# Nanobody side chains at the surface of L-rhamnose mutarotase

The target is a bacterial L-rhamnose mutarotase, an enzyme that interconverts the α and β forms of rhamnose. The site combines a helical patch with an adjoining loop and presents charged, aliphatic and aromatic side chains.

Target sequence: MQRVAQIIRLKPEVIQEYKRIHAAVWPGVLEQIHGSGIRNYSIFLREPENLLFAYFEYHGDDLAADMARMADDPTTQEWWKVTDPMQSPLETIAEGEWWAGAEEVFHTD

Starting nanobody (VHH): QLQLVESGGGLVQAGGSMRLSCAASRNVENWFMGWHRQAPGKQRELVAKIIREVPIYADSVKGRFTISRDNTKNTVYLQMNSLKVEDTAVYYCAAKKRFVTEFYWGQGTQVTVSS

Predicted structure:
């Protein structure tokens, strides 16, 4: 099992819409998340900095392969057409990132 | 396989403008598309990236460069305005799928800004 943490900015003008659509995420998006081995997926918003923090646990056998399959899922792609314009990646993202990855520096059960 | 072909580079005076094009060999609507550049003796660096219609720019080019795309032509553009001598580099088109770490690269196009 791998723990993953990620950060991105949320545009201030879309905060209420972002919250609204995440209260009723499309069933096909949720199915793809679950089918990719992702569990305990939470997204937190810190205002007024407008930072989104994502956390999830990966329970699959090959994270890279599962993520590549998610990237090819048509329903997930349609969902990203809605959410990508709402977000602003951090200026310090690594090459190829949209959400910035964060290093785990502490864990306890 | 994806092939990327850049065009539009050349020599331009400082303060001038230039538009680069990157033609993709297949539909790239859902891909992360971008432009990177490498000046002599320096590491390749991100210039601009676009996912669908959402652009991201390096600080050094914000306000001067504009990335855009035309999905009907599988083409990504970089409009470069107010060019400076320090913008001189080989500019590379780059593409990757979300979550995948490897890039597809074009062969590059030289941009030379003279003072």

All structures and changes in binding described here are predictions, and none has been measured. Numbering runs sequentially along each chain and follows no antibody scheme. Each round makes an edit to the incumbent, the best design so far, and is compared with it.

## CDR1 and CDR3 contacts

Round 1 makes E29W in CDR1, which is predicted to impair binding. The binder's E29 forms a salt bridge with target K81, whereas the tryptophan variant cannot be placed reliably on the target. Losing the charge pair is a plausible cause, although the bulky ring may also be hard to accommodate. E29 stays.

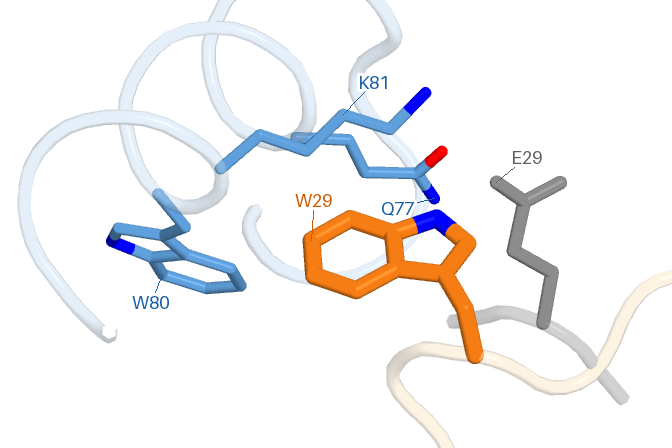
E29W, with the old side chain in gray, the new one in orange, and target Q77, W80 and K81 in blue. In every panel, a dashed line is a polar contact in that particular model; the text goes by what most predictions agree on, which may be fewer bonds.

In round 2, F103P in CDR3 leaves predicted binding about the same. The phenylalanine rests against target E95, while proline makes no lasting contact. That packing therefore seems to contribute little, and the starting design remains the incumbent.

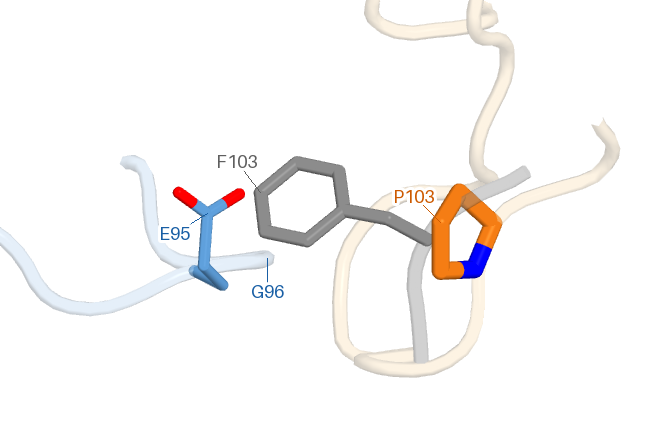
F103P beside target E95 and G96.

Round 3 tries R98K, also in CDR3, and is predicted to destabilize the complex. The binder's arginine lies against target W80 and forms a salt bridge with target D84. With lysine, the binding geometry becomes uncertain. Both residues are positive, so charge alone appears insufficient: arginine's flat guanidinium group can cover an aromatic ring while donating hydrogen bonds to a carboxylate. R98 is kept.

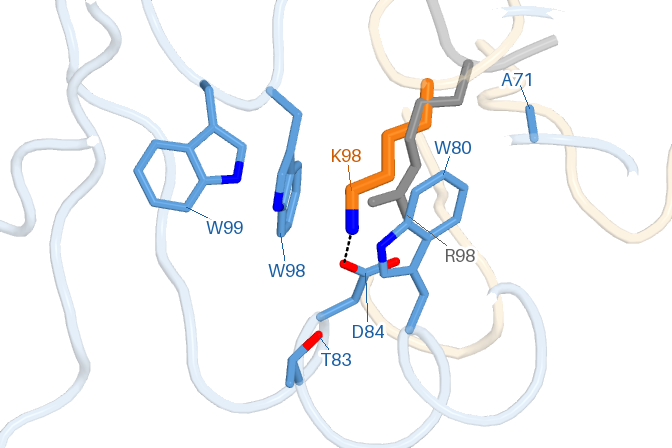
R98K among target residues including W80, D84 and W98.

## CDR2 and the target loop

Round 4 introduces I51P, which is predicted to stabilize the complex. Isoleucine contacts target W98, and proline keeps that contact while adding target I93. Its neighbors change too. Binder K49 gains a hydrogen bond to the backbone of target I93 and a salt bridge with target E95, while binder R52 trades packing against target K81 for target W98.

Proline restricts the backbone, so it may hold CDR2 in a shape that fits the target loop. This would explain why the effects reach beyond the edited residue. I51P is carried forward.

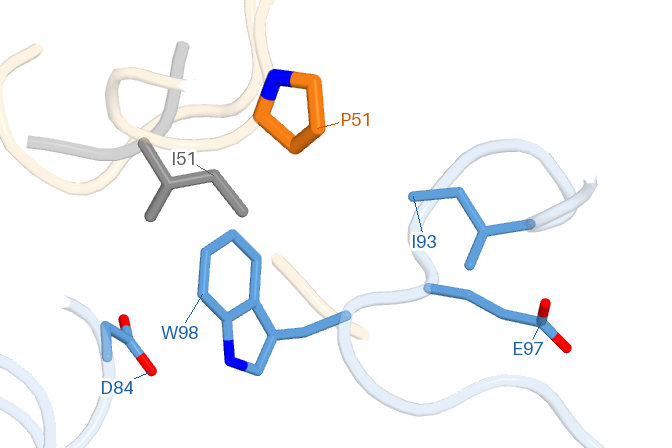
I51P with target D84, I93, E97 and W98.

## CDR3 between the target's tryptophans

R98N, in round 5, is predicted to impair binding severely. In the new incumbent, binder R98 touches both W80 and W98 of the target and still pairs with its D84. The asparagine variant yields no trustworthy bound structure. A short, neutral amide probably supplies neither the reach nor the charge that this spot favors.

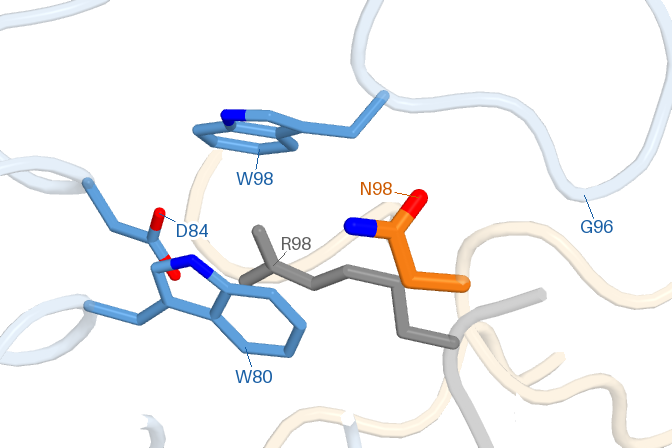
R98N with target W80, D84, G96 and W98.

Round 6 tests R98W, which is predicted to destabilize the complex greatly. Tryptophan could in principle pack with the target's own tryptophans, as arginine does, but no dependable arrangement emerges. It cannot form the salt bridge to target D84, and its rigid ring may fit poorly.

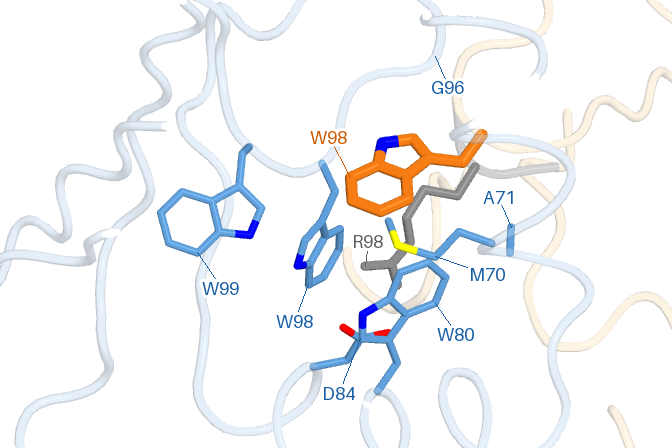
R98W among target residues including M70, W80, D84 and W98.

With R98V in round 7, the edit is again predicted to impair binding severely. The nanobody's placement is unresolved, so there are no new contacts to interpret. Valine is uncharged and presumably too short to cover the target's aromatic rings as arginine does. The incumbent keeps R98 through all of these rounds.

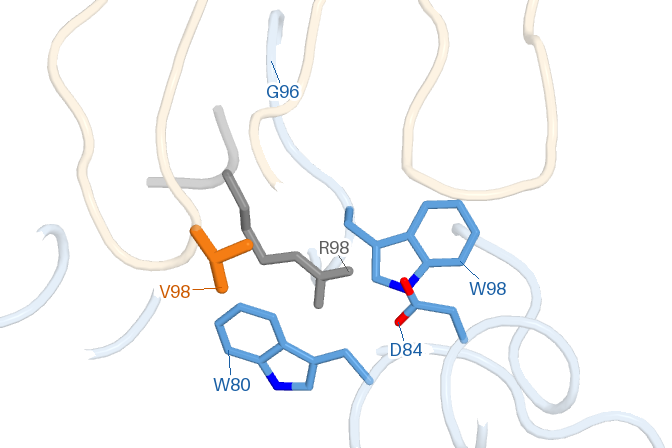
R98V near target W80, D84, G96 and W98.

## CDR1 across loop and helix

Round 8 makes F32E, which is predicted to destabilize the complex strongly. The binder's F32 lies over target G96, E97 and W98, while the glutamate variant has no convincing docked position. The edit removes a broad packing surface and may also bring a negative charge close to target E97. It is dropped.

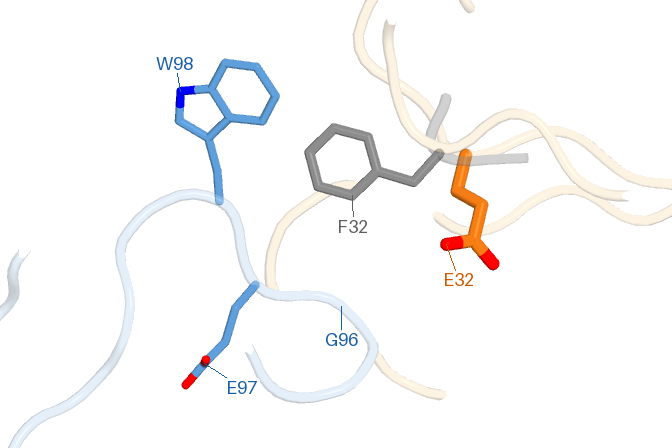
F32E beside target G96, E97 and W98.

In round 9, N30L is predicted to improve binding. The incumbent's asparagine packs against target Q77, and leucine reaches both Q77 and K81 on that helix. Glutamine and lysine have polar tips but hydrocarbon stems, which probably offer leucine a useful nonpolar surface. The incumbent now carries I51P+N30L.

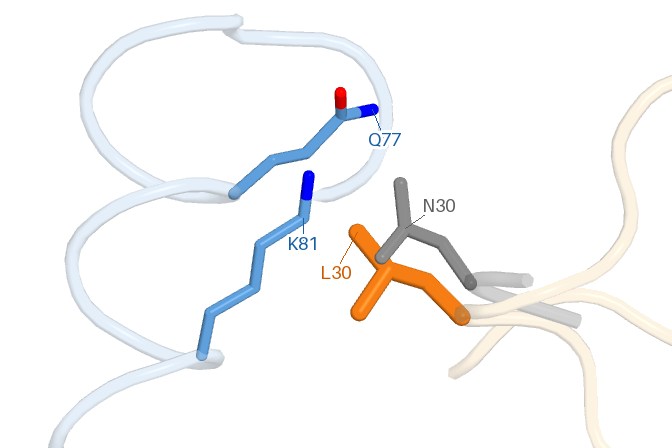
N30L next to target Q77 and K81.

## CDR3 near the target's methionines

Round 10 tries F99Y, with essentially no change in predicted binding. Binder F99 nestles against target M67, M70 and W80, and its backbone forms a hydrogen bond with that of target G96. Tyrosine preserves all of this except the M70 contact. The added hydroxyl seems tolerated but brings no evident benefit, so F99 stays.

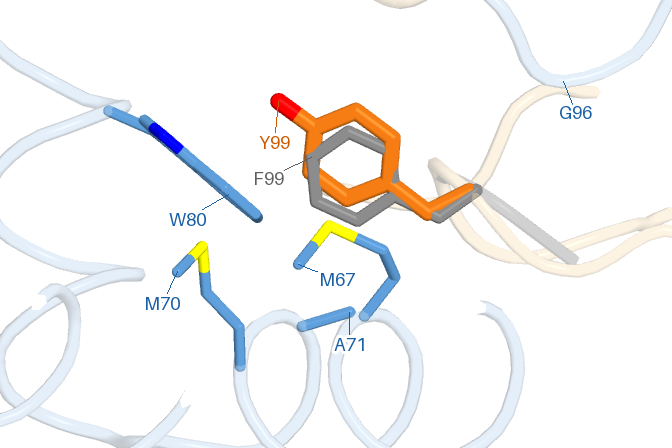
F99Y with target M67, M70, A71, W80 and G96.

F99R, in round 11, is predicted to impair binding. Arginine still reaches target M67 and M70, but it loses the packing with target W80 and the backbone hydrogen bond to target G96. Taken with the tyrosine result, this suggests that the largely nonpolar patch prefers an aromatic ring to a flexible, charged chain. The incumbent is unchanged.

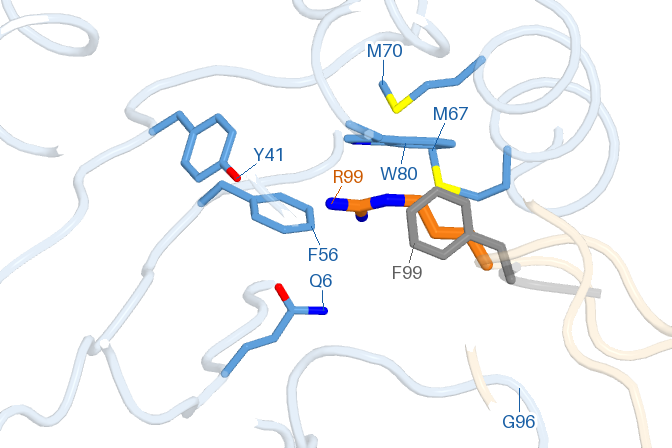
F99R among target residues including M67, M70, W80 and G96.

Round 12 makes V100N and leaves the predicted stability of the complex about level. Valine sits against target A68, whereas asparagine only grazes target A68 and A71. Binder H36 gains a hydrogen bond to target E95, but binder K49 loses its salt bridge and binder K96 its packing with that glutamate. Binder F99 also loses touch with target M70. These changes may offset one another, and V100 is retained.

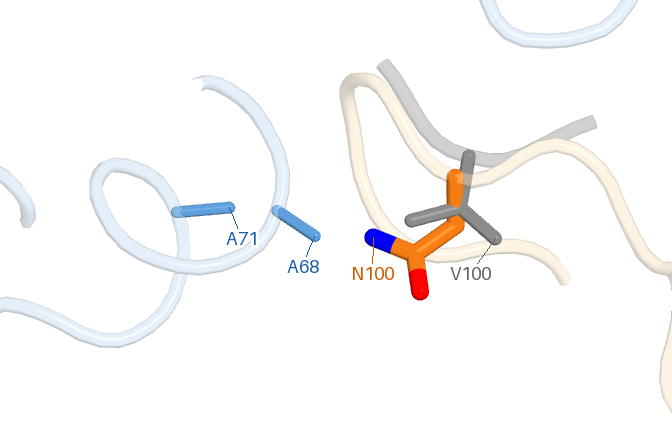
V100N beside target A68 and A71.

## Charged side chains in CDR2 and CDR3

In round 13, the CDR2 edit R52D is predicted to destabilize the complex greatly. Binder R52 packs against target D84 and W98 and forms a salt bridge with the former. Aspartate keeps only the W98 contact, and the nanobody shifts on the target. Binder P51 comes away from target I93 and W98, and binder K49 loses its hydrogen bond to the target backbone.

New contacts appear, including salt bridges from binder E53 to target K11 and from binder K96 to target E95, but they evidently do not compensate. The likely problem is that attraction to target D84 has become repulsion. R52 stays.

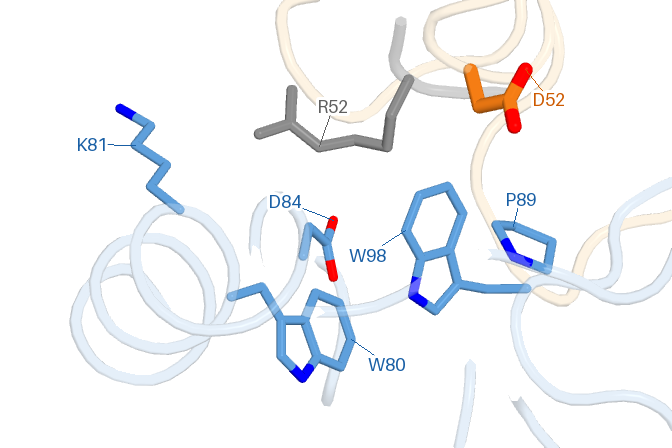
R52D with target W80, K81, D84, P89 and W98.

Round 14 introduces K96T in CDR3, which is predicted to improve binding. Lysine packs against target E95 and G96 and forms a hydrogen bond to the backbone of that glutamate, while threonine merely brushes target G96. The contacts do not explain the gain. A shorter, β-branched residue might help set the shape of CDR3, but that is conjecture. The incumbent becomes I51P+N30L+K96T.

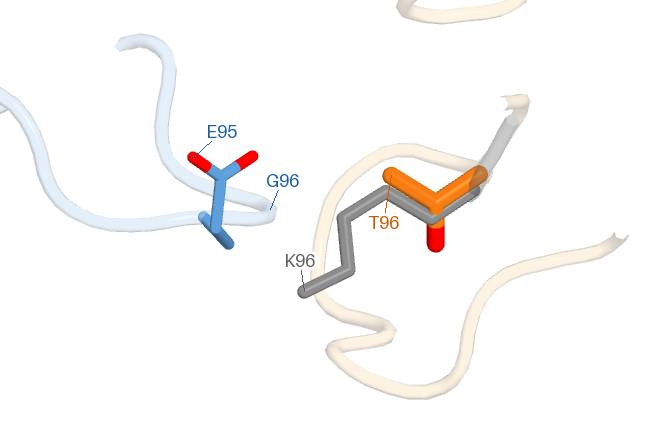
K96T near target E95 and G96.

Round 15 tests R98L, which is predicted to impair binding severely. Leucine keeps arginine's packing against target W80 and W98, but the salt bridge to target D84 is gone. Because the packing survives, this is the clearest sign that the charge pair matters. It also fits the milder predicted penalty for lysine, which keeps the charge, although that edit is made on an earlier incumbent. R98 is retained.

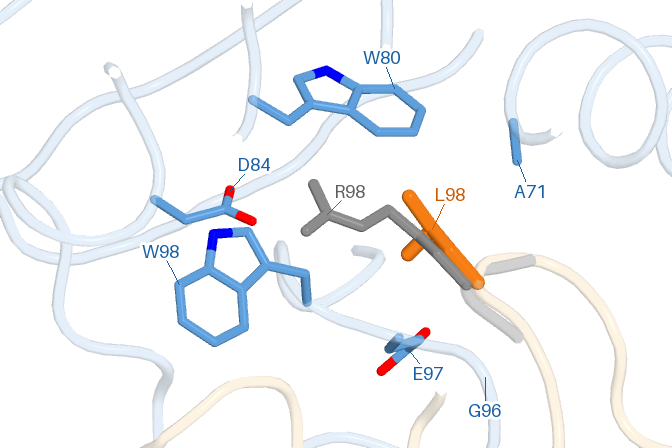
R98L among target residues including W80, D84 and W98.

## Side chains around target E95 and G96

F32V, in round 16, is predicted to destabilize the complex. The binder's phenylalanine spans target G96, E97 and W98, whereas valine holds no consistent contact. With glutamate also disfavored here, the simplest reading is that the position needs the ring's reach and flat face, and hydrophobicity alone is not enough. F32 stays.

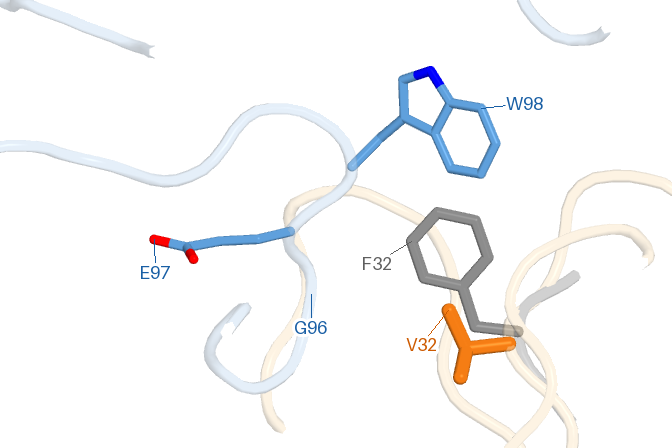
F32V with target G96, E97 and W98.

Round 17 makes V100S, and predicted binding is about the same. In this incumbent, valine only skims target A68 and G96, and serine makes similarly faint contact with target E95 and G96. As with asparagine, the position seems too lightly engaged to be selective. The edit is not adopted.

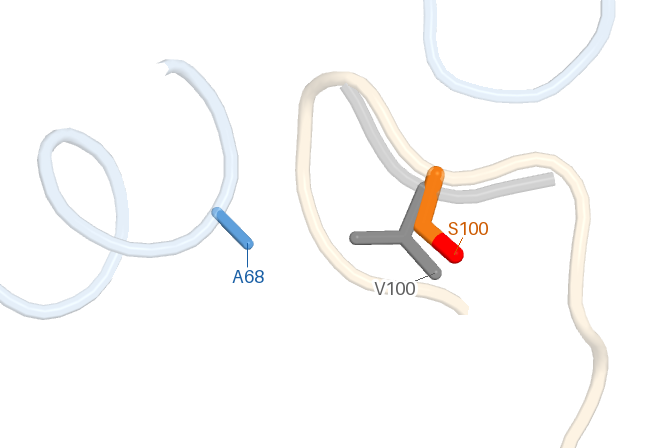
V100S shown with target A68.

In round 18, T101Q has no appreciable effect on the predicted stability of the complex. Both threonine and glutamine make only glancing contact with target E95, so the longer side chain apparently finds nothing useful to reach. T101 is kept.

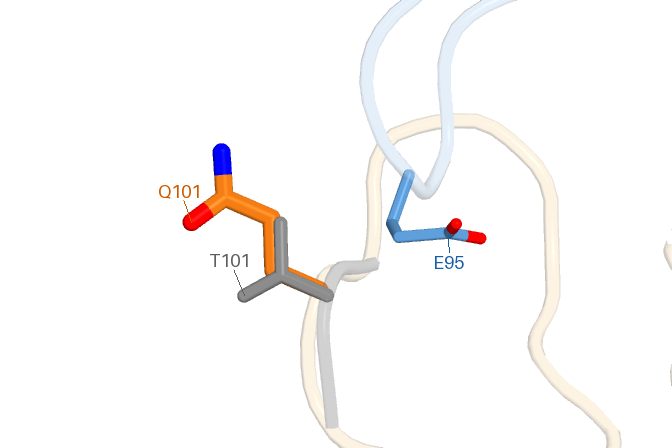
T101Q shown with target E95.

## The interface as a whole

The best design of the series carries N30L+I51P+K96T. Together these edits are predicted to improve binding greatly over the start, and the interface is modelled with confidence.

Final sequence: QLQLVESGGGLVQAGGSMRLSCAASRNVELWFMGWHRQAPGKQRELVAKIPREVPIYADSVKGRFTISRDNTKNTVYLQMNSLKVEDTAVYYCAATKRFVTEFYWGQGTQVTVSS

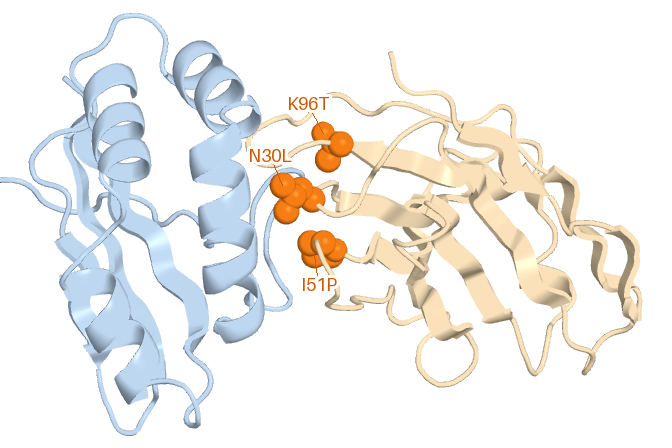
The whole final complex, with the target in pale blue, the binder in pale orange and the side chains that differ from the start as orange spheres.

The predictions favor arginine at binder positions 52 and 98, where each pairs with target D84 while packing against tryptophan. They also favor aromatic rings: phenylalanine at binder position 32 over target G96, E97 and W98, and phenylalanine or tyrosine at 99 against target M67 and W80. Around this core, the preferred binder residues are proline at 51 against the target loop, leucine at 30 along the helix, threonine at 96, and glutamate over tryptophan at 29. Binder positions 100, 101 and 103 tolerate the substitutions tried.

For predicted binding, the changes to avoid are replacing R98, even with lysine, reversing the charge at 52, and trading the rings at 32 or 99 for charged side chains or, at 32, a small one.